Student: How does a small protein satisfy both the backbone hydrogen-bonding groups and the greasy side chains of a site made of strands and helices? Our target is a bacterial IstB-like ATP-binding domain-containing protein.

Target sequence: MNMSLAEMEKHLKTLRLHGMIATLETRIVQANQGASFTEVFACLIQDELDYRKSRLTQTRLKASGLTEQPTLTEFDWGFNPKLPKMDIYELVSGKFIREGHDALLIGSPGTGKSMIAKTVANAAILAGYKVVYREAHTFFEDLFEATQLKRRKKISKLFSETDLLIIQQFPVAVERPNISVT

Starting minibinder: MFKNLKAFIYIDDDDDGGGSKFSPSSIESVEDVKTFIQLLNDIKKENPDMSKKDVVKKAEEELKELKQ

Co-folded model of the target and the binder:
Amino acid sequence: MNMSLAEMEKHLKTLRLHGMIATLETRIVQANQGASFTEVFACLIQDELDYRKSRLTQTRLKASGLTEQPTLTEFDWGFNPKLPKMDIYELVSGKFIREGHDALLIGSPGTGKSMIAKTVANAAILAGYKVVYREAHTFFEDLFEATQLKRRKKISKLFSETDLLIIQQFPVAVERPNISVT
Amino acid sequence: MFKNLKAFIYIDDDDDGGGSKFSPSSIESVEDVKTFIQLLNDIKKENPDMSKKDVVKKAEEELKELKQ
């Protein structure tokens, strides 16, 4: 059988292999230039896996309510030298999630607590965890809707599948930044 | 609900030299989330005509009292 590129792309779409479609032409060129079949086929498989991971990450980012996607490399330690770096690195590693521990970030506004929490959330999403990030008042209202009014099945499903819940509260009193894992 | 929850992070921007000491929420752990859900259910059952805002506020107050 001599299947055209257009026919291959049509069938890959039917099979829902969109990652392969995106790179197919490039991989055919590699094969025609002498790459082995095993090498090219392994690349196509990896292209589909990478595509699916990227799509899943984007879906989880949207569902989380995360508005920024900071990384640890963007963090300016010089503005907040009192931050406990080793505790933050352990949070970003996701160890506390695997062990089922909670964390409290308490202290002065402008000390980077929200940035830390968003960095941890983003890292957890990239590691494959389902995350929900909410301001406390909004969370409590959403929880009420999900439990009492049955009109929010999408929210109820989101909460039932969540691995990591992050709630931000408004300030109360002056304290130094603290991070604890319990 | 929350059947898969493995971990919880609570963030409190608590830096005000003369500011409020009141926290509208006492949720600090997974167990507190479970308790809050139970309070919402109980308050709504006892007060079926109460507004969403008032049920949530009452549940927050009762959770704070339980954690004293």

Tutor: Every structure and binding outcome here is computed, not measured. Each step mutates the working design, meaning the best binder so far.

Student: Binder D14 touches target I106 and pairs with G107's backbone; binder D42 has no steady partner. Is D14S+D42A bad news for binding?

Tutor: Neither good nor bad, by prediction, so we keep the start. S14 only grazes target G107, suggesting the old contacts matter little.

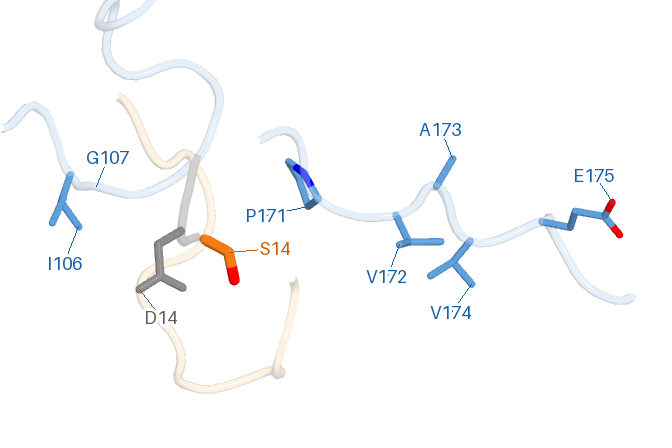
D14S near target I106 and G107, with the old side chain gray, the new orange and the target blue. In every panel, a dashed line is a polar contact in that particular model; the text goes by what most predictions agree on, which may be fewer bonds.

Student: Binder F2 touches target F139 and F159, I9 sits against target F96, L105 and V120, and S20 grazes target V172. Does F2M+I9F+S20T bind more tightly?

Tutor: No, predicted binding is weaker. No reliable arrangement emerges, so contacts cannot explain why.

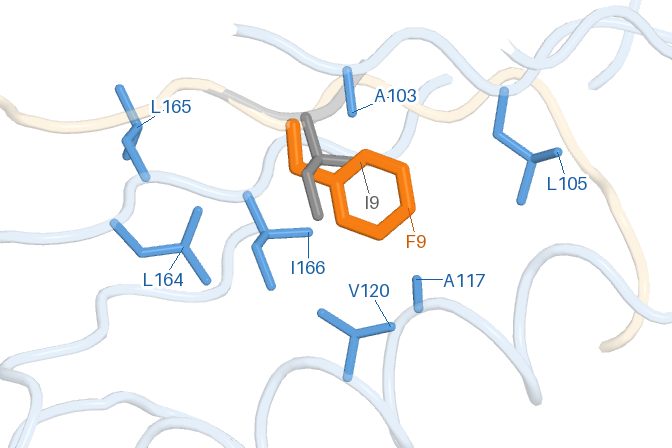
I9F near target L105, V120 and I166.

Student: In the binder's helices, K34 and D42 lack steady contacts, while K52 touches target F144. Would K34A+D42A+K52M bind any differently?

Tutor: Yes, far more strongly in the prediction, and it becomes the working design. The binder shifts, setting A34 against target F139 and F140, and M52 against target I106. Shedding charged side chains probably lets the helices settle on hydrophobic surface, though no mutation earns sole credit.

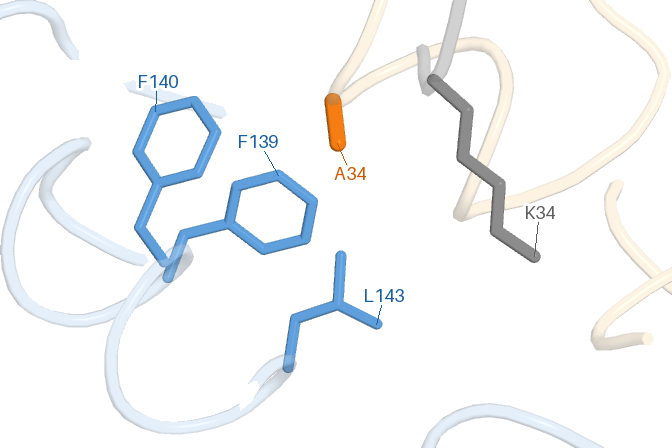
K34A near target F139 and F140, with the old binder laid onto the new pose.

Student: Binder K6 forms a salt bridge with target D163; I11 rests against target L105 and A117. What is the impact of K6L+I11F?

Tutor: Predicted binding strength falls sharply. The first strand slips, putting L6 against target F96 and V120, and F11 against target I106. Losing the charge pair while adding bulk may favor this displaced alignment.

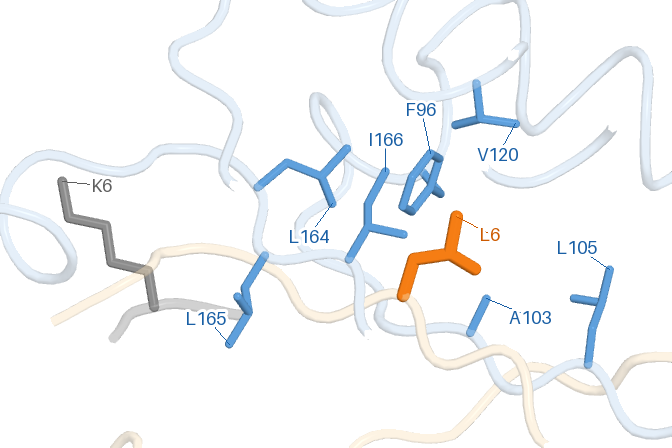
K6L near target F96 and V120, with the old binder laid onto the new pose.

Student: Binder K6 also touches target I97, while D14 and, faintly, loop residue G18 meet target I106. How's binding affected by K6Y+D14H+G18I?

Tutor: Negatively, by prediction. In a shifted pose, Y6 touches target I97 and G100, while H14 and I18 make backbone bonds to target S108 and I106, respectively. These perhaps cannot replace the salt bridge.

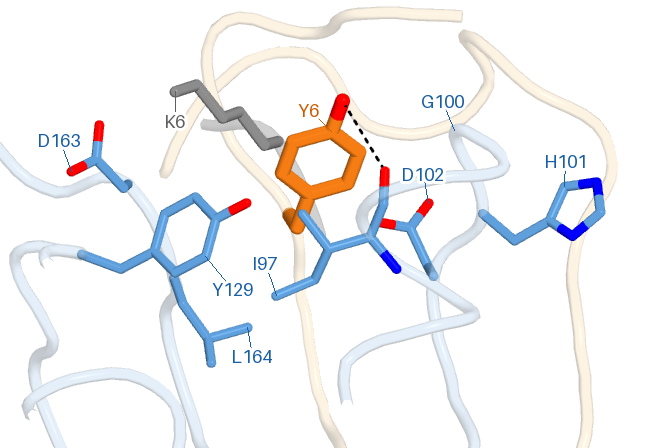
K6Y near target I97, G100 and D163.

Student: Binder D13 pairs its charge with target K113; helix residues V33 and I37 touch target F139. Is D13S+V33I+I37W bad news?

Tutor: Yes, very bad for predicted binding. S13 hydrogen-bonds to target K113, I33 adds target F140, and W37 meets target A136 and F140. The lost salt bridge or a crowded helix face could be responsible.

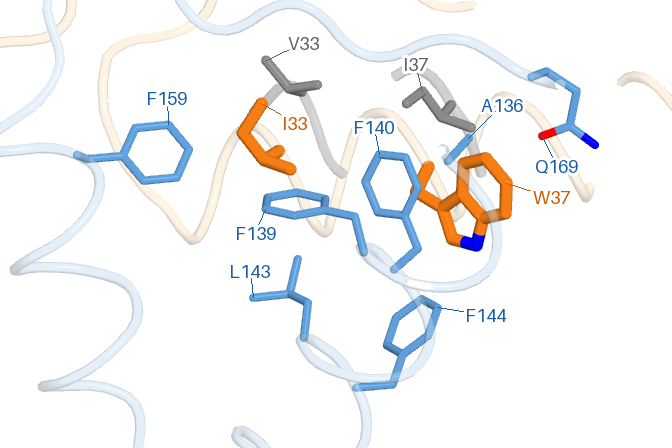
I37W and V33I near target A136, F139 and F140.

Student: Binder F8 lies against target D102, L165 and I167, and V30 against target F139, F159 and L165. Does F8H+V30L bind more tightly?

Tutor: No, modelled binding is far weaker. H8 gains a hydrogen bond to target D102 but leaves I167, and L30 leaves target L165. The polar bond seems poor compensation for hydrophobic packing.

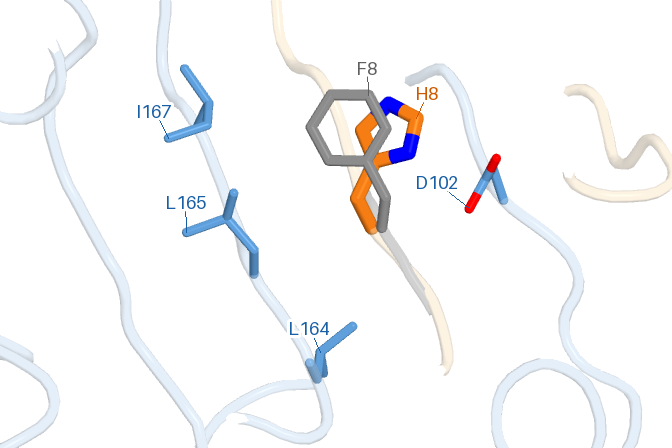
F8H near target D102, L165 and I167.

Student: Binder Y10 touches target L104, I106 and Q169; A34 touches target F139 and F140. Would Y10F+A34K bind any differently?

Tutor: Yes, far more weakly, as computed. F10 keeps its backbone bonds and trades target I106 for I167, while K34 finds no steady partner. Lysine probably suits the aromatic patch poorly, though its effect isn't isolated.

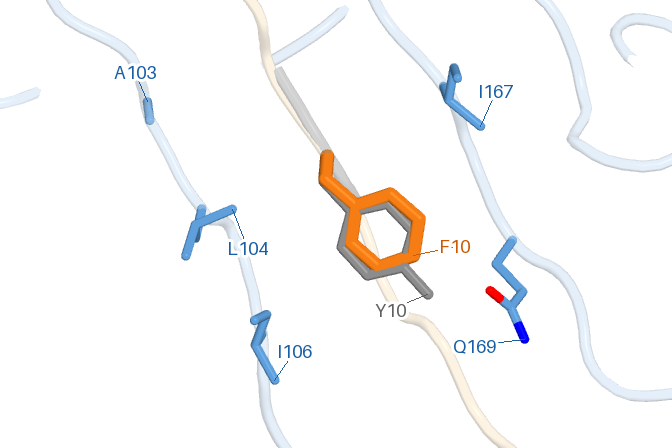
Y10F near target L104, I167 and Q169.

Student: Binder I9 occupies the pocket around target V120; loop residue S25 hydrogen-bonds to target D102. What does I9F+S25K do to binding strength?

Tutor: Predicted strength drops greatly. The pose changes, F9 pairs with target L104 and I106 instead of L165 and I167, and K25 has no lasting contact. The ring may fit awkwardly, or the loop's bond may be missed.

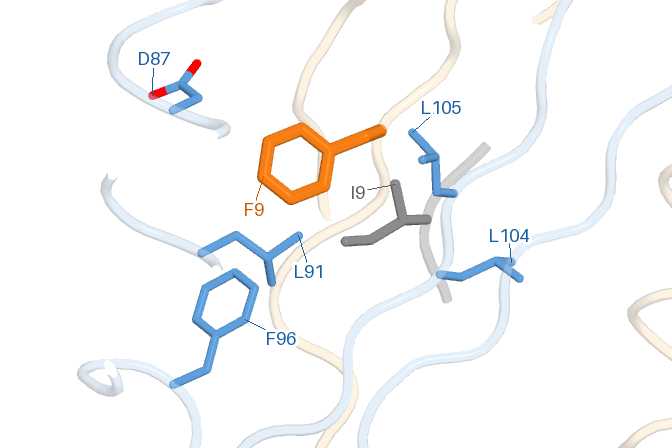
I9F near target L91 and L105, with the old binder laid onto the new pose.

Student: Binder K6 bonds to target D163, Y10 pairs with target A103 and L105, and P24 brushes target H101. How's binding affected by K6P+Y10F+P24L?

Tutor: Negatively, in the model. P6 touches target T162 and L165, and F10 target I167 and Q169, but both lose their backbone bonds; L24 has no steady contact. Proline lacks an amide hydrogen, which plausibly disrupts pairing.

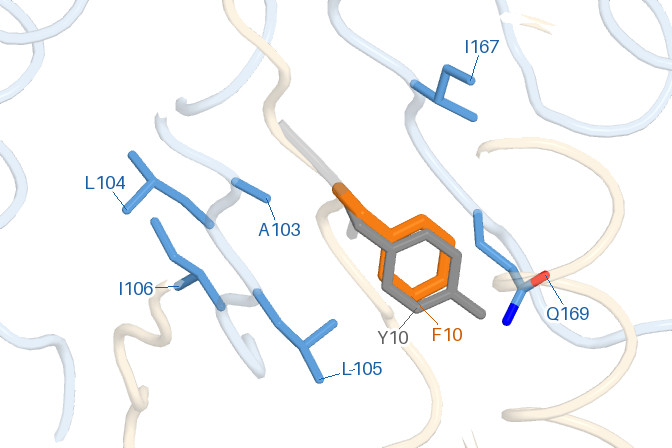
Y10F near target A103, L105 and I167.

Student: Binder A7 nestles against target F96 and I97; D12 pairs with target L105 and G107. Is A7Y+D12N bad news?

Tutor: Yes, predicted binding suffers greatly. N12 keeps that pairing, while Y7 leaves target F96 and hydrogen-bonds to I97's backbone. Tyrosine may be too large here, though the lost charge could also matter.

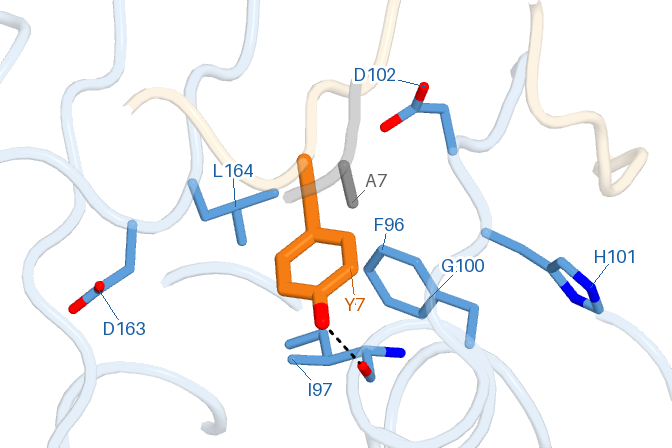
A7Y near target F96, I97 and G100.

Student: Binder K6 holds target D163, I11 touches target L105 and A117, and Q38 touches target F140. Does K6R+I11Q+Q38L bind more tightly?

Tutor: No, expected binding is much weaker. L38 retains target F140, but the strand slides: R6 makes no salt bridge and Q11 lies against target Q169 and P171. Polar glutamine probably suits isoleucine's pocket poorly.

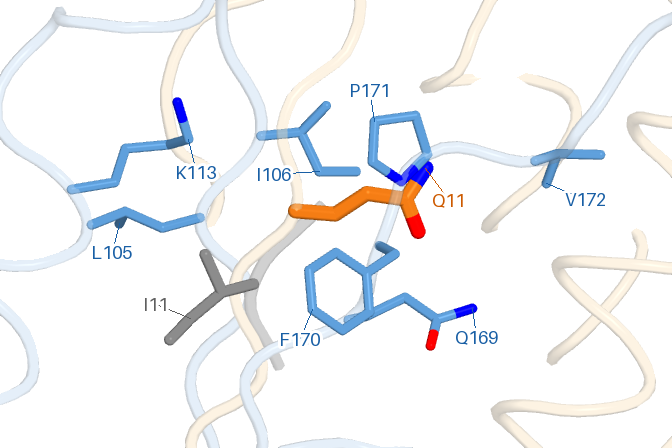
I11Q near target L105, Q169 and P171.

Student: Binder N4 hydrogen-bonds to target E161, T162 and D163, D13 pairs with target K113, and F36 touches target L104. Would N4H+D13S+F36G bind any differently?

Tutor: Yes, far more weakly, by prediction. H4 loses those bonds, S13 keeps only target P109, and G36 has no steady contact. Each loss could contribute, and glycine may also loosen the helix.

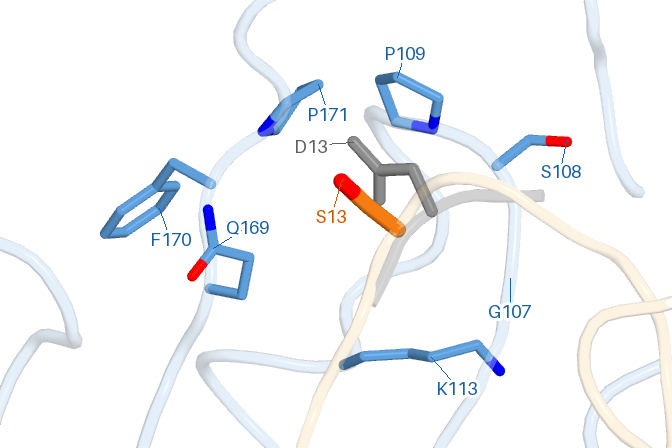
D13S near target P109 and K113.

Student: With binder K6 bonded to target D163 and I11 beside target L105, what is the impact of K6P+I11D?

Tutor: Computed binding strength falls steeply. There is no trustworthy pose to interpret, but removing a backbone donor and burying a charge would both plausibly be costly.

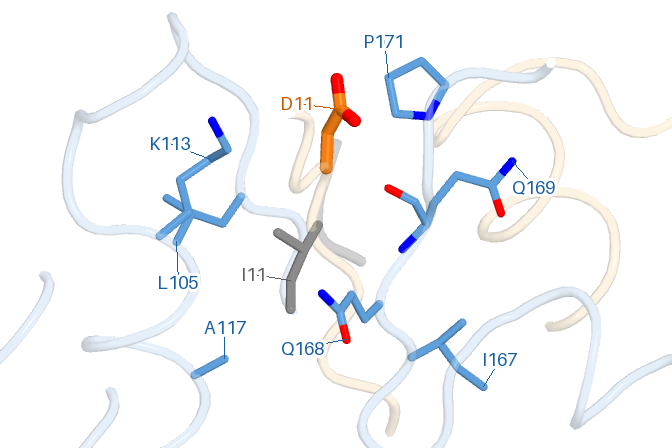
I11D near target L105, K113 and A117.

Student: On the binder's second strand, S20 touches target L105, and F22 target L91, F96 and A103. How's binding affected by S20V+F22V?

Tutor: Positively, by prediction, and this becomes the working design. V20 touches target P84 and L105, and V22 target L91 and H101. Valine favors strands, so the pair may steady this one while supplying compact hydrophobic contacts.

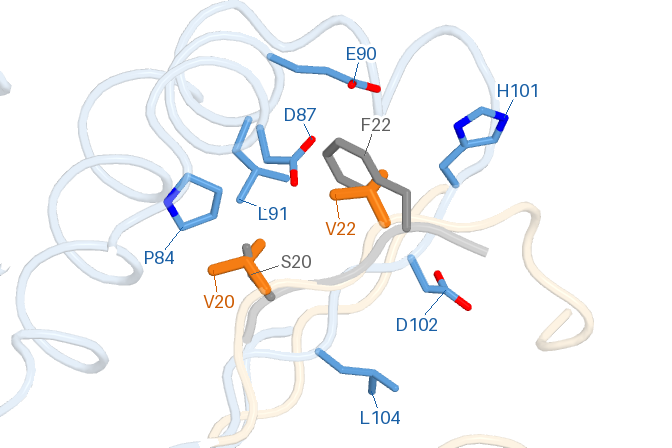
F22V and S20V near target P84, L91 and H101.

Student: Binder K6 still holds target D163, I11 meets target A117, and A34 meets target F139 and F140. Is K6Y+I11Y+A34V bad news?

Tutor: Yes, very bad, as modelled. V34 keeps both phenylalanines, but the binder shifts, Y6 lacks the salt bridge, and Y11 leaves its pocket to pair with target L105 and G107. Bulky replacements again seem to misalign the strand.

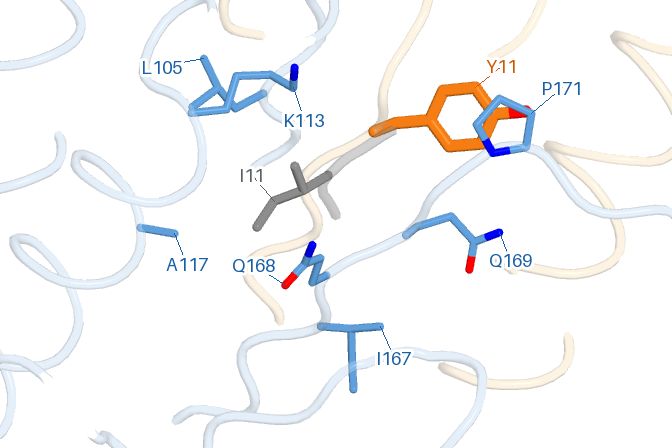
I11Y near target L105, A117 and Q169.

Student: Binder L5 touches target L164 and L165, I9 fills the pocket at target V120, and E60 skims target L104. Does L5Y+I9F+E60Y bind more tightly?

Tutor: No, predicted binding is weaker. F9 stays in the pocket and adds target L91, A103 and A117, but Y5 and Y60 make only glancing contact. Phenylalanine can apparently fit, so the cost may lie in the loosened loop around binder positions 2 and 5.

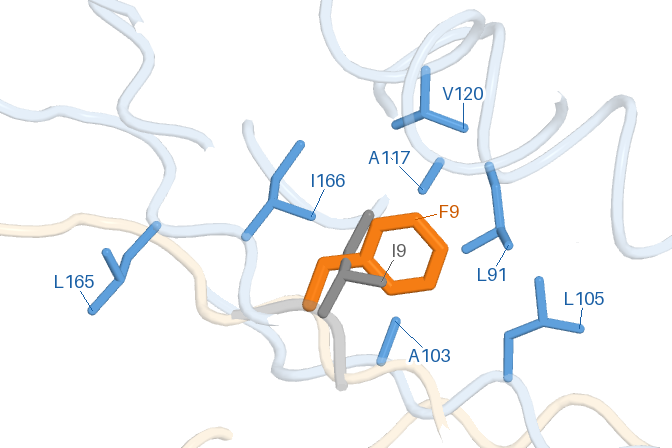
I9F near target L91, A117 and V120.

Student: Which design comes out best overall?

Tutor: The start with S20V+F22V+K34A+D42A+K52M, which is predicted to bind far more strongly than the start itself.

Its sequence: MFKNLKAFIYIDDDDDGGGVKVSPSSIESVEDVATFIQLLNAIKKENPDMSMKDVVKKAEEELKELKQ

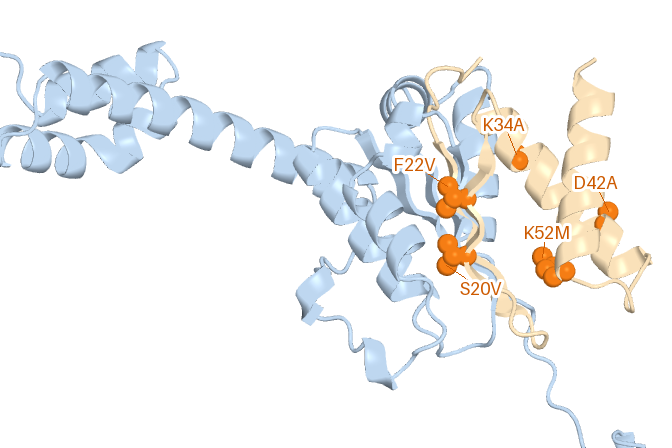
The final complex, target pale blue and binder pale orange, with side chains that differ from the start as orange spheres.

Student: What does this target want from a binder?

Tutor: The predictions favor a binder strand paired between the target strands carrying L105 and L165. It offers small A7, aromatic F8 and Y10, and branched, hydrophobic I9 and I11. At its ends, K6 and D13 form salt bridges with target D163 and K113, while the preceding loop packs through F2 and L5 and hydrogen-bonds through N4.

They also favor valines at binder positions 20 and 22, methionine at 52, and a compact nonpolar helix face of V30, V33, A34 and I37 over the target's F139 and F140 patch.

Because the mutations come in groups, individual preferences are inferences. Still, the predictions argue against losing either salt bridge or giving the binder proline at 6, bulk at 7, histidine at 8, aromatic or polar residues at 11, or lysine at 34.